User: The target is an XRE family transcriptional regulator from Pseudomonas.

Target sequence: MRHLVITGFYPDEKQDDSLQFELAVKDYELNQALAQLTESKTLEELEPGELELTEHQVRQVADLLKIDFPDGLEYFIGARAGA

Starting binder: NVKDLPPYQVMEKKGKRYRLYPIGVEKETATVLMVAEDLETGRERSAIMTIPRSEYDAAPEVGAFLKIIREFNALIQ

Here is the predicted structure of the unmutated complex.
């Protein structure tokens, strides 16, 4: 089953490409909700690649997942293959 | 045409869609095409880049791809 991973990185001006935040979302229903929230698609309809979340989307995702996202990062969402 | 094949990595960032395509992947280096599409206008900018094979292999990881995007943007500046 495919699943979504949210990653966080410093802004470009920092010129530090190291991973600062990572959250793999394993729950099927949460993955469907995330795909709808970020791309207006089902999980199965998502194309390969990474999408930067807007500040508004980060807040929406935080509310959906009931977690805090550290300040000062830029966040991306992308699908990964399930084995 | 290279762009008729699926890209090796894709990222949407700051109103642009970046697609990376392999042109020639060799033991020590990879020659790639980067295409950046402005999502508001549809205009594209592209460049052929030769990067270390290790950088190519890592490109599916977000941080590694962000570095390649930065190199691309510096190149076309």
């Amino acid at each position: 089953m495919r699943h979504l991973v949210i990653t966080g990185f410093y802004p470009d001006e920092k010129q530090d490409d190291s991973l600062q935040f990572e959250l793999a979302v394993k729950d099927y229903e949460l993955n469907q909700a995330l795909a709808q929230l970020t791309e207006s698609k089902t999980l199965e309809e998502l194309e390969p690649g990474e999408l930067e979340l807007t500040e508004h989307q980060v807040r929406q995702v935080a509310d959906l997942l009931k977690i805090d996202f550290p300040d000062g990062l830029e966040y991306f969402i992308g699908a990964r293959a399930g084995a | 045409n290279v762009k008729d094949l699926p890209p090796y990595q894709v990222m949407e960032k700051k109103g642009k869609r970046y697609r990376l395509y392999p042109i020639g992947v060799e033991k020590e280096t990879a020659t790639v095409l980067m295409v950046a599409e402005d999502l508001e206008t549809g205009r594209e900018r592209s460049a052929i880049m030769t990067i270390p094979r290790s950088e190519y292999d890592a490109a599916p990881e977000v941080g590694a791809f962000l570095k390649i995007i930065r190199e691309f943007n510096a190149l076309i500046q």

Reply: Every structure and binding outcome here is a prediction, and nothing is measured.

User: Is binding to the target worse or better with K13Y in the binder?

Reply: Far worse, by prediction. K13, on the binder's first strand, forms a salt bridge with target D12 and rests against target F76. With tyrosine, the binder has no reliable placement. Lysine probably suits this spot because it offers both a hydrocarbon stem for the ring and a positive tip for the acid.

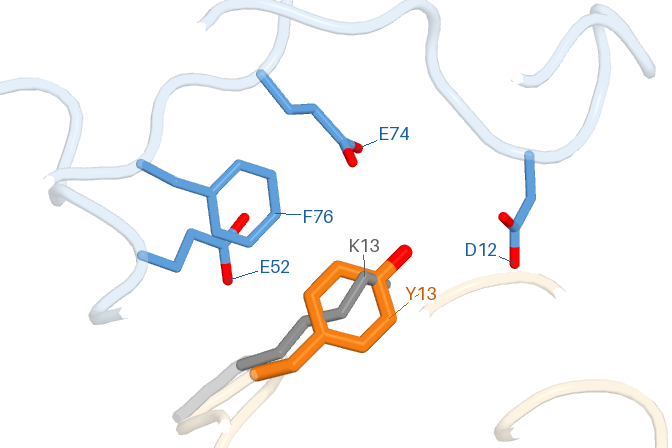
K13Y, with the old side chain gray, the new one orange, and target D12, E52, E74 and F76 blue. Throughout, dashed lines are the polar contacts of just the one model drawn; the text follows the consensus of the predictions, so the two can differ.

User: Would the V10S design bind less well than its parent, the best design so far?

Reply: No, it is predicted to bind better, and it becomes the parent. Both residues make a backbone-to-backbone hydrogen bond from the first strand to target E50. Serine adds a hydrogen bond to the backbone of target P48, which valine's side chain cannot make, and that plausibly explains the gain.

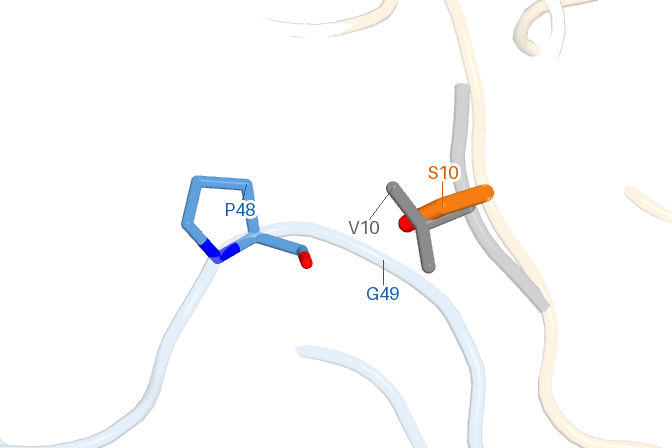
V10S beside target P48 and G49.

User: Rate R70Y as a change to binding.

Reply: Very harmful, the prediction says. R70, on the binder's second helix, forms salt bridges with target D12 and D17 and lies against target Q15. Tyrosine still touches D12 and Q15, but both bridges vanish. Binder K13 gains a salt bridge to target E74, apparently too little to compensate.

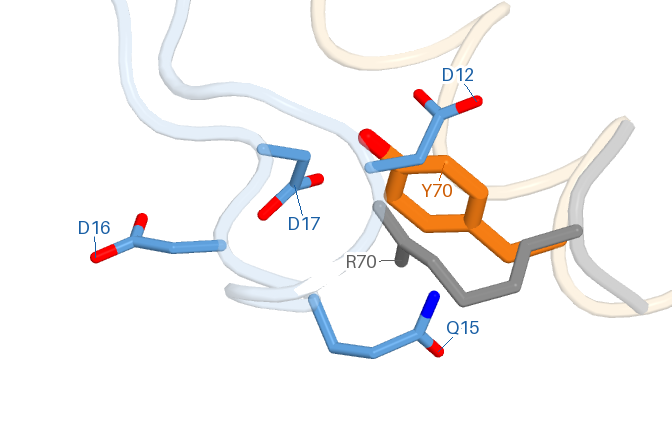
R70Y with target D12, Q15, D16 and D17.

User: Is L66H a gain-of-affinity swap?

Reply: No, predicted affinity falls sharply. L66, also on the second helix, nestles against target F9 and F76. The histidine design cannot be placed with confidence, so its contacts are unknown. A polar ring is probably a poor substitute for leucine against two greasy phenylalanines.

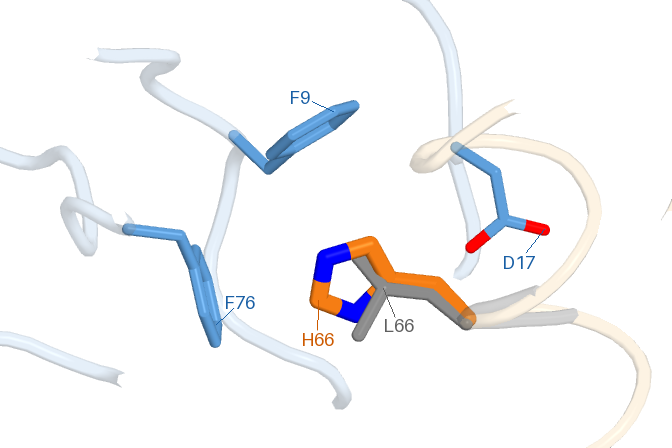
L66H with target F9, D17 and F76.

User: Is M11N likely to harm binding?

Reply: Yes, a large loss is expected. M11 reaches from the first strand to lie against target E50 and F76, while the asparagine design has no dependable docked arrangement. A short, polar side chain presumably cannot cover the surface that flexible, nonpolar methionine does.

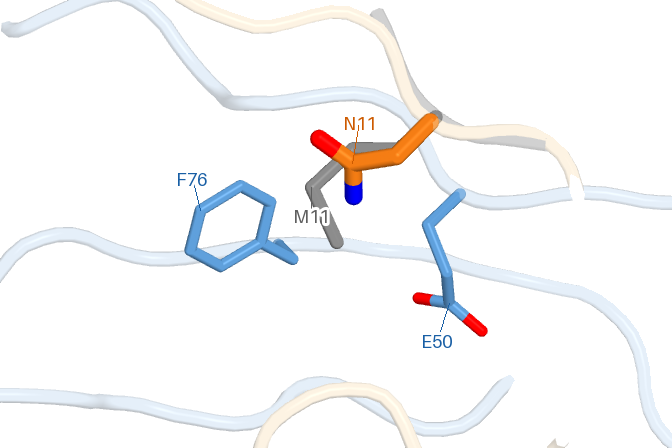
M11N laid onto the parent's pose, with target E50 and F76.

User: Is binding worse or better with K14Y?

Reply: Much worse, as modelled. K14 sits in the loop after the first strand. It leans on target E52, hydrogen bonds to it through the binder backbone, and forms salt bridges with target E52 and E74. With tyrosine the complex becomes uncertain, likely because those two acids lose a positive partner.

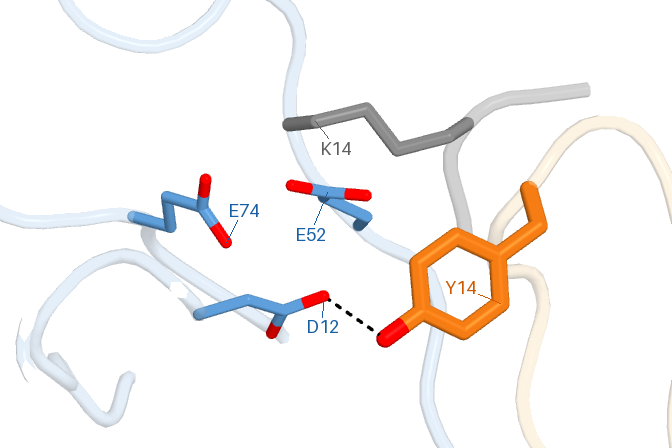
K14Y with target D12, E52 and E74.

User: Would the E12I design bind less well than the parent?

Reply: No, it is expected to bind better, so the parent now carries V10S/E12I. Either residue at this first-strand position makes backbone hydrogen bonds with the backbone of target E50 and E52, and sits against target L51. The unchanged contacts do not explain the gain. Chemistry suggests that isoleucine is a better neighbor for leucine, favors a strand, and removes a negative charge near an acidic surface.

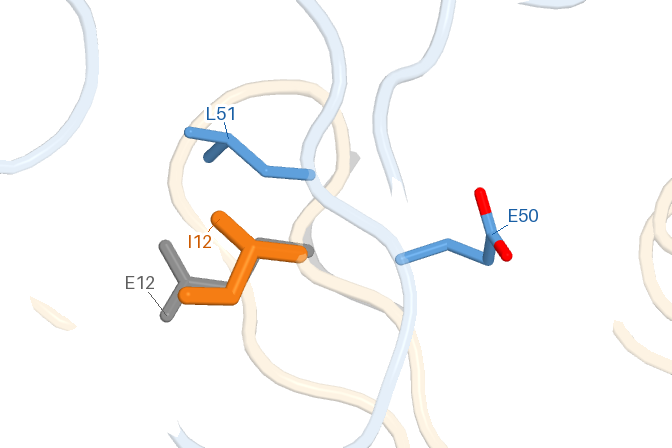
E12I beside target E50 and L51.

User: How would you rate S46E for binding?

Reply: Beneficial, going by the prediction, and the parent becomes V10S/E12I/S46E. Position 46 is on the binder's fourth strand, where neither serine nor glutamate keeps a steady contact with the target. The contacts offer no explanation for this improvement.

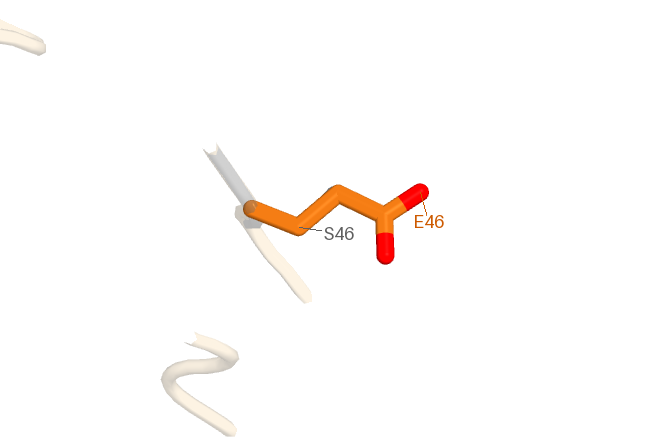
S46E, with no target residue close enough to draw.

User: Does G63M bring a gain in affinity?

Reply: No, computed affinity drops a long way. G63, on the second helix, only grazes target F9 and D17. Methionine presses against both and against target S18 too. More contact need not mean a better fit: glycine may let the helix approach closely, where a long side chain crowds it. Binder R70 also loses its contact with target Q15, which fits that reading.

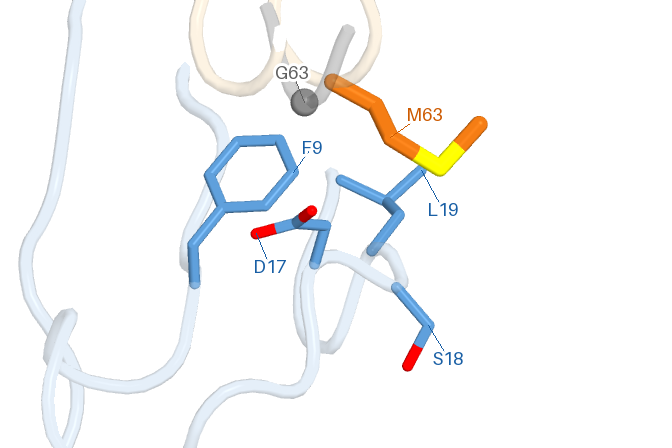
G63M with target F9, D17, S18 and L19.

User: Is R70E likely to be harmful to binding?

Reply: Yes, it is predicted to be very harmful. Arginine's salt bridges to target D12 and D17 disappear, along with its contact with target Q15. Glutamate puts a negative charge close to both aspartates, so attraction probably turns into repulsion.

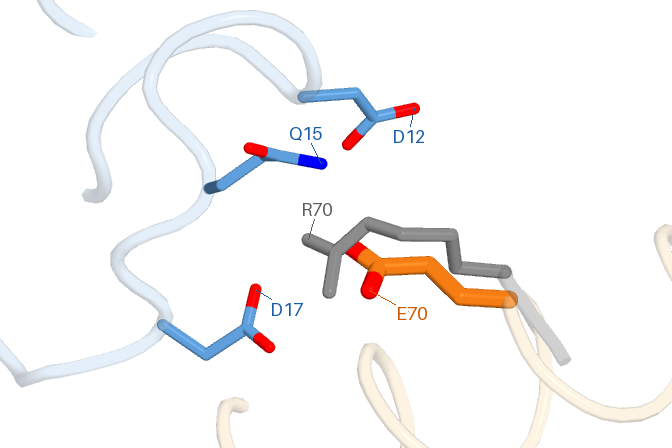
R70E with target D12, Q15 and D17.

User: Does K14R make binding worse or better?

Reply: Worse, in the prediction. Arginine keeps the backbone hydrogen bond to target E52 and the salt bridge to target E74, but loses lysine's salt bridge and snug contact with E52. Taken with K14Y, this suggests that the binder's loop needs both a positive charge and a shape that reaches the two acids at once.

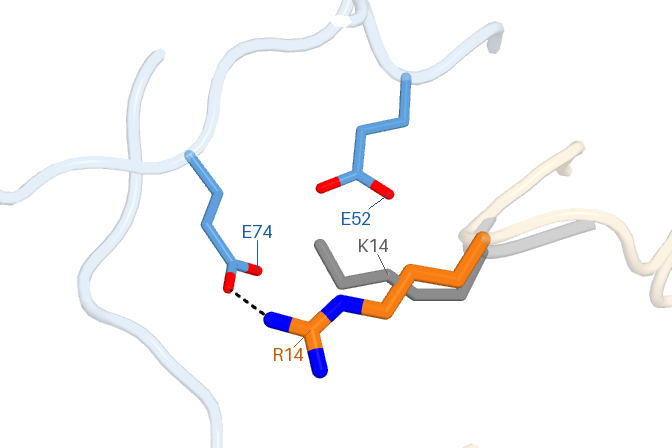
K14R with target E52 and E74.

User: Would the R70N design bind less well than the parent?

Reply: Yes, it is modelled to bind less well. Where arginine bridges target D12 and D17 and meets target Q15, asparagine merely brushes D12. It is polar, but seems too short, and lacks the charge, to do arginine's job.

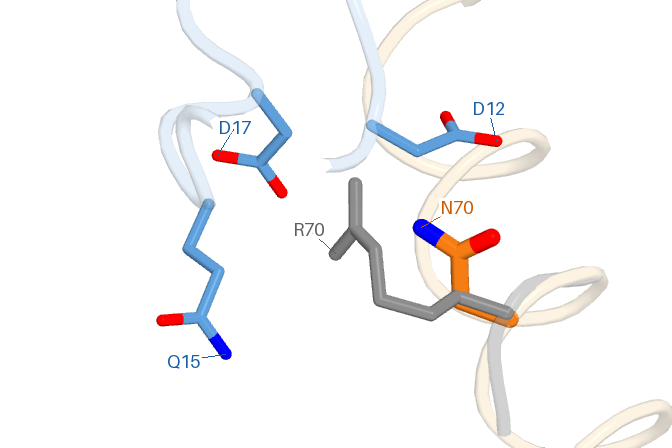
R70N with target D12, Q15 and D17.

User: Rate R70S for its effect on binding.

Reply: Harmful, by prediction. Serine makes no lasting contact with the target, so both of arginine's salt bridges are gone. That loss is common to every swap at binder position 70. Small, neutral serine and asparagine cost less against their parent than glutamate or tyrosine do against theirs, perhaps because they add neither repulsion nor a rigid ring.

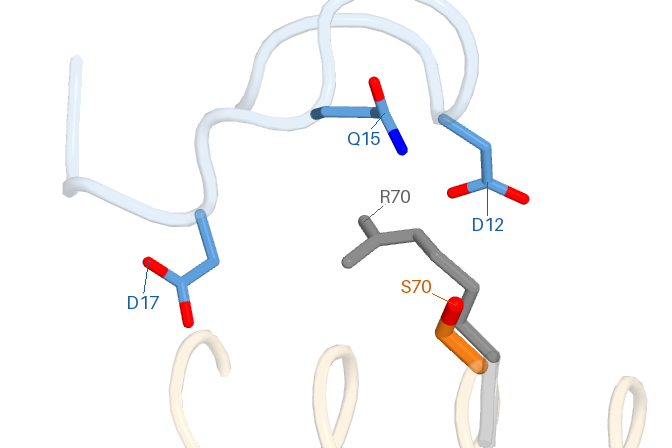
R70S with target D12, Q15 and D17.

User: Is L66W a gain-of-affinity swap?

Reply: No, it greatly reduces predicted affinity. Leucine fits against target F9 and F76, whereas tryptophan leaves the binder's position in doubt. Since histidine also fares badly, the site seems to favor leucine's size and branched aliphatic shape. Being hydrophobic is apparently not enough.

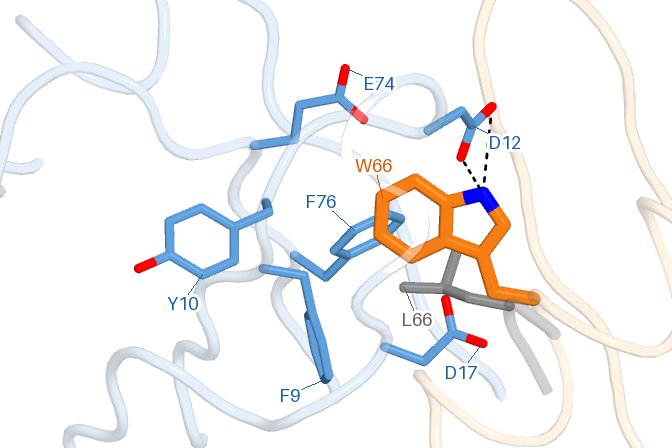
L66W with target F9, Y10, D12, D17, E74 and F76.

User: Is E37V likely to hurt binding?

Reply: No, it is predicted to be about neutral, and the parent keeps E37. Neither glutamate nor valine at this third-strand position steadily touches the target, which may be why losing a charge matters so little.

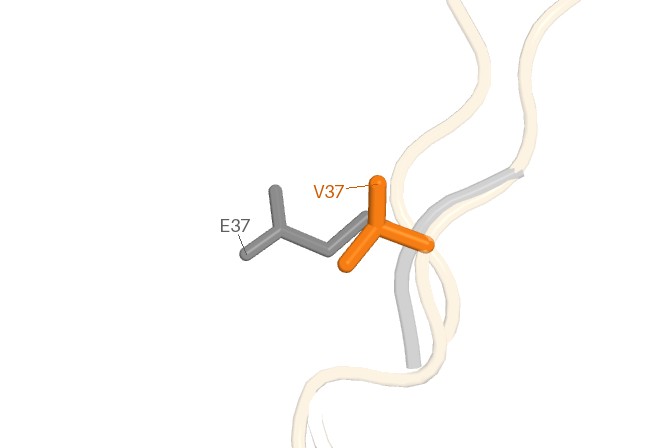
E37V, with no target residue near enough to show.

User: Is binding worse or better with M11Y?

Reply: Far worse, as computed. Methionine lies along target E50 and F76, and with tyrosine no trustworthy arrangement emerges. Both small asparagine and bulky tyrosine do poorly here, so methionine's slim, pliable, nonpolar chain is probably what suits the space.

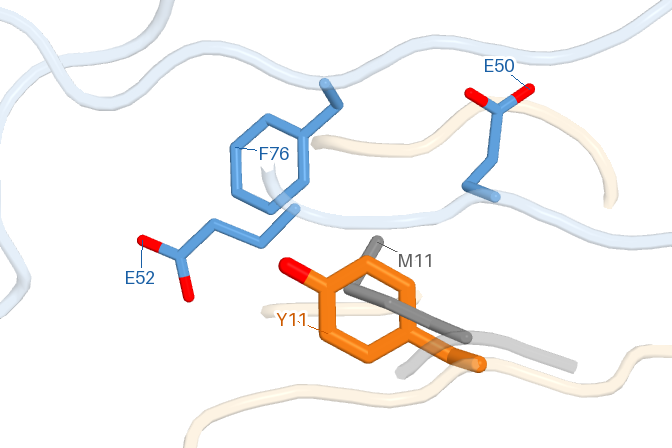
M11Y with target E50, E52 and F76.

User: Would the K67A design bind less well than the parent?

Reply: No, it is expected to bind about as well, and the swap is not carried forward. On the second helix, lysine and alanine alike make only glancing contact with target D17. Unlike binder R70, this lysine forms no salt bridge with the target, so there is presumably little to lose.

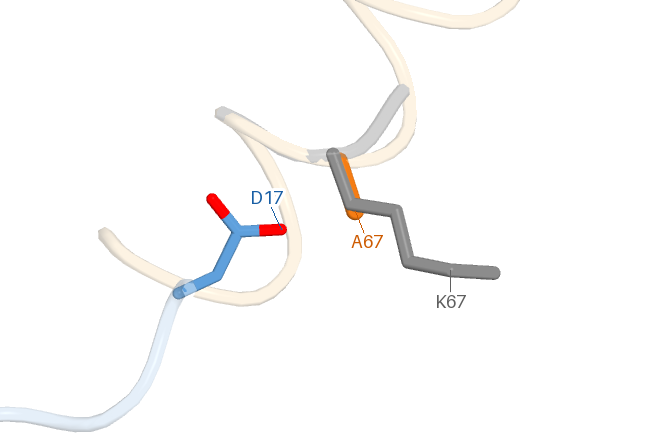
K67A beside target D17.

User: How does I12N rate as a change to binding?

Reply: Harmful, according to the prediction, so the parent keeps I12. Asparagine retains the backbone hydrogen bonds with target E50 and E52 and still meets target L51, but binder S10 loses its hydrogen bond to target P48. Isoleucine outranks both glutamate and asparagine, suggesting that a nonpolar, strand-favoring residue matches L51 and helps hold the binder's strand in place.

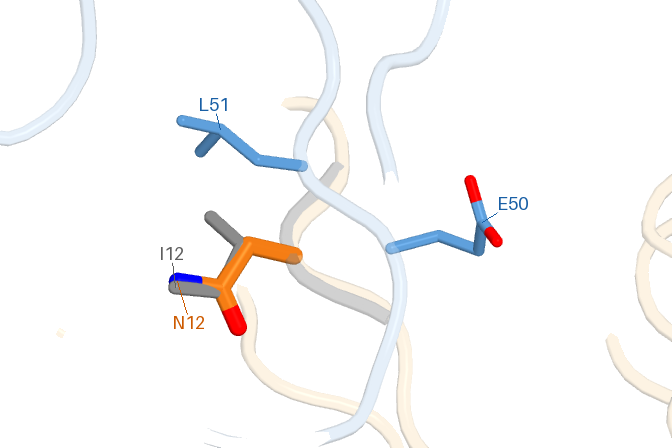
I12N beside target E50 and L51.

User: Which design is best overall?

Reply: V10S/E12I/S46E, which is predicted to bind far better than the start and has a confidently modelled interface.

Its sequence: NVKDLPPYQSMIKKGKRYRLYPIGVEKETATVLMVAEDLETGREREAIMTIPRSEYDAAPEVGAFLKIIREFNALIQ

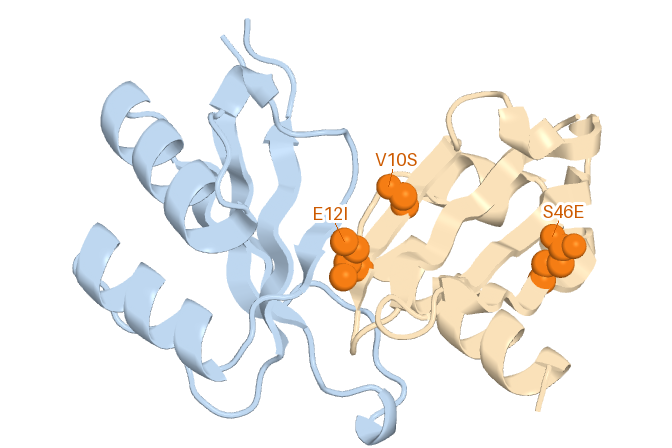
The whole final complex, with the target pale blue, the binder pale orange, and the side chains changed by V10S/E12I/S46E as orange spheres.

User: What does this target want from a binder?

Reply: The predictions favor a first strand that pairs its backbone with target E50 and E52 through binder positions 10 and 12. Serine at 10 adds a hydrogen bond to target P48, and isoleucine at 12 gives target L51 a nonpolar partner. They also favor nonaromatic, hydrophobic side chains over the target's phenylalanines: binder M11 against F76, and binder V62 and L66 against both F9 and F76, though no swap tests V62.

Around that patch, they favor positive charges with suitable reach: binder K13 for target D12, binder K14 for target E52 and E74, and binder R70 for target D12 and D17. Glutamate is also preferred to serine at binder position 46, for reasons that remain unclear.

On the binder, they argue against rings at 11, 13, 14, 66 and 70, asparagine at 11 or 12, bulk in place of G63, and a neutral or negative residue at 70. Even keeping the charge, as K14R does, can cost predicted affinity when the shape changes.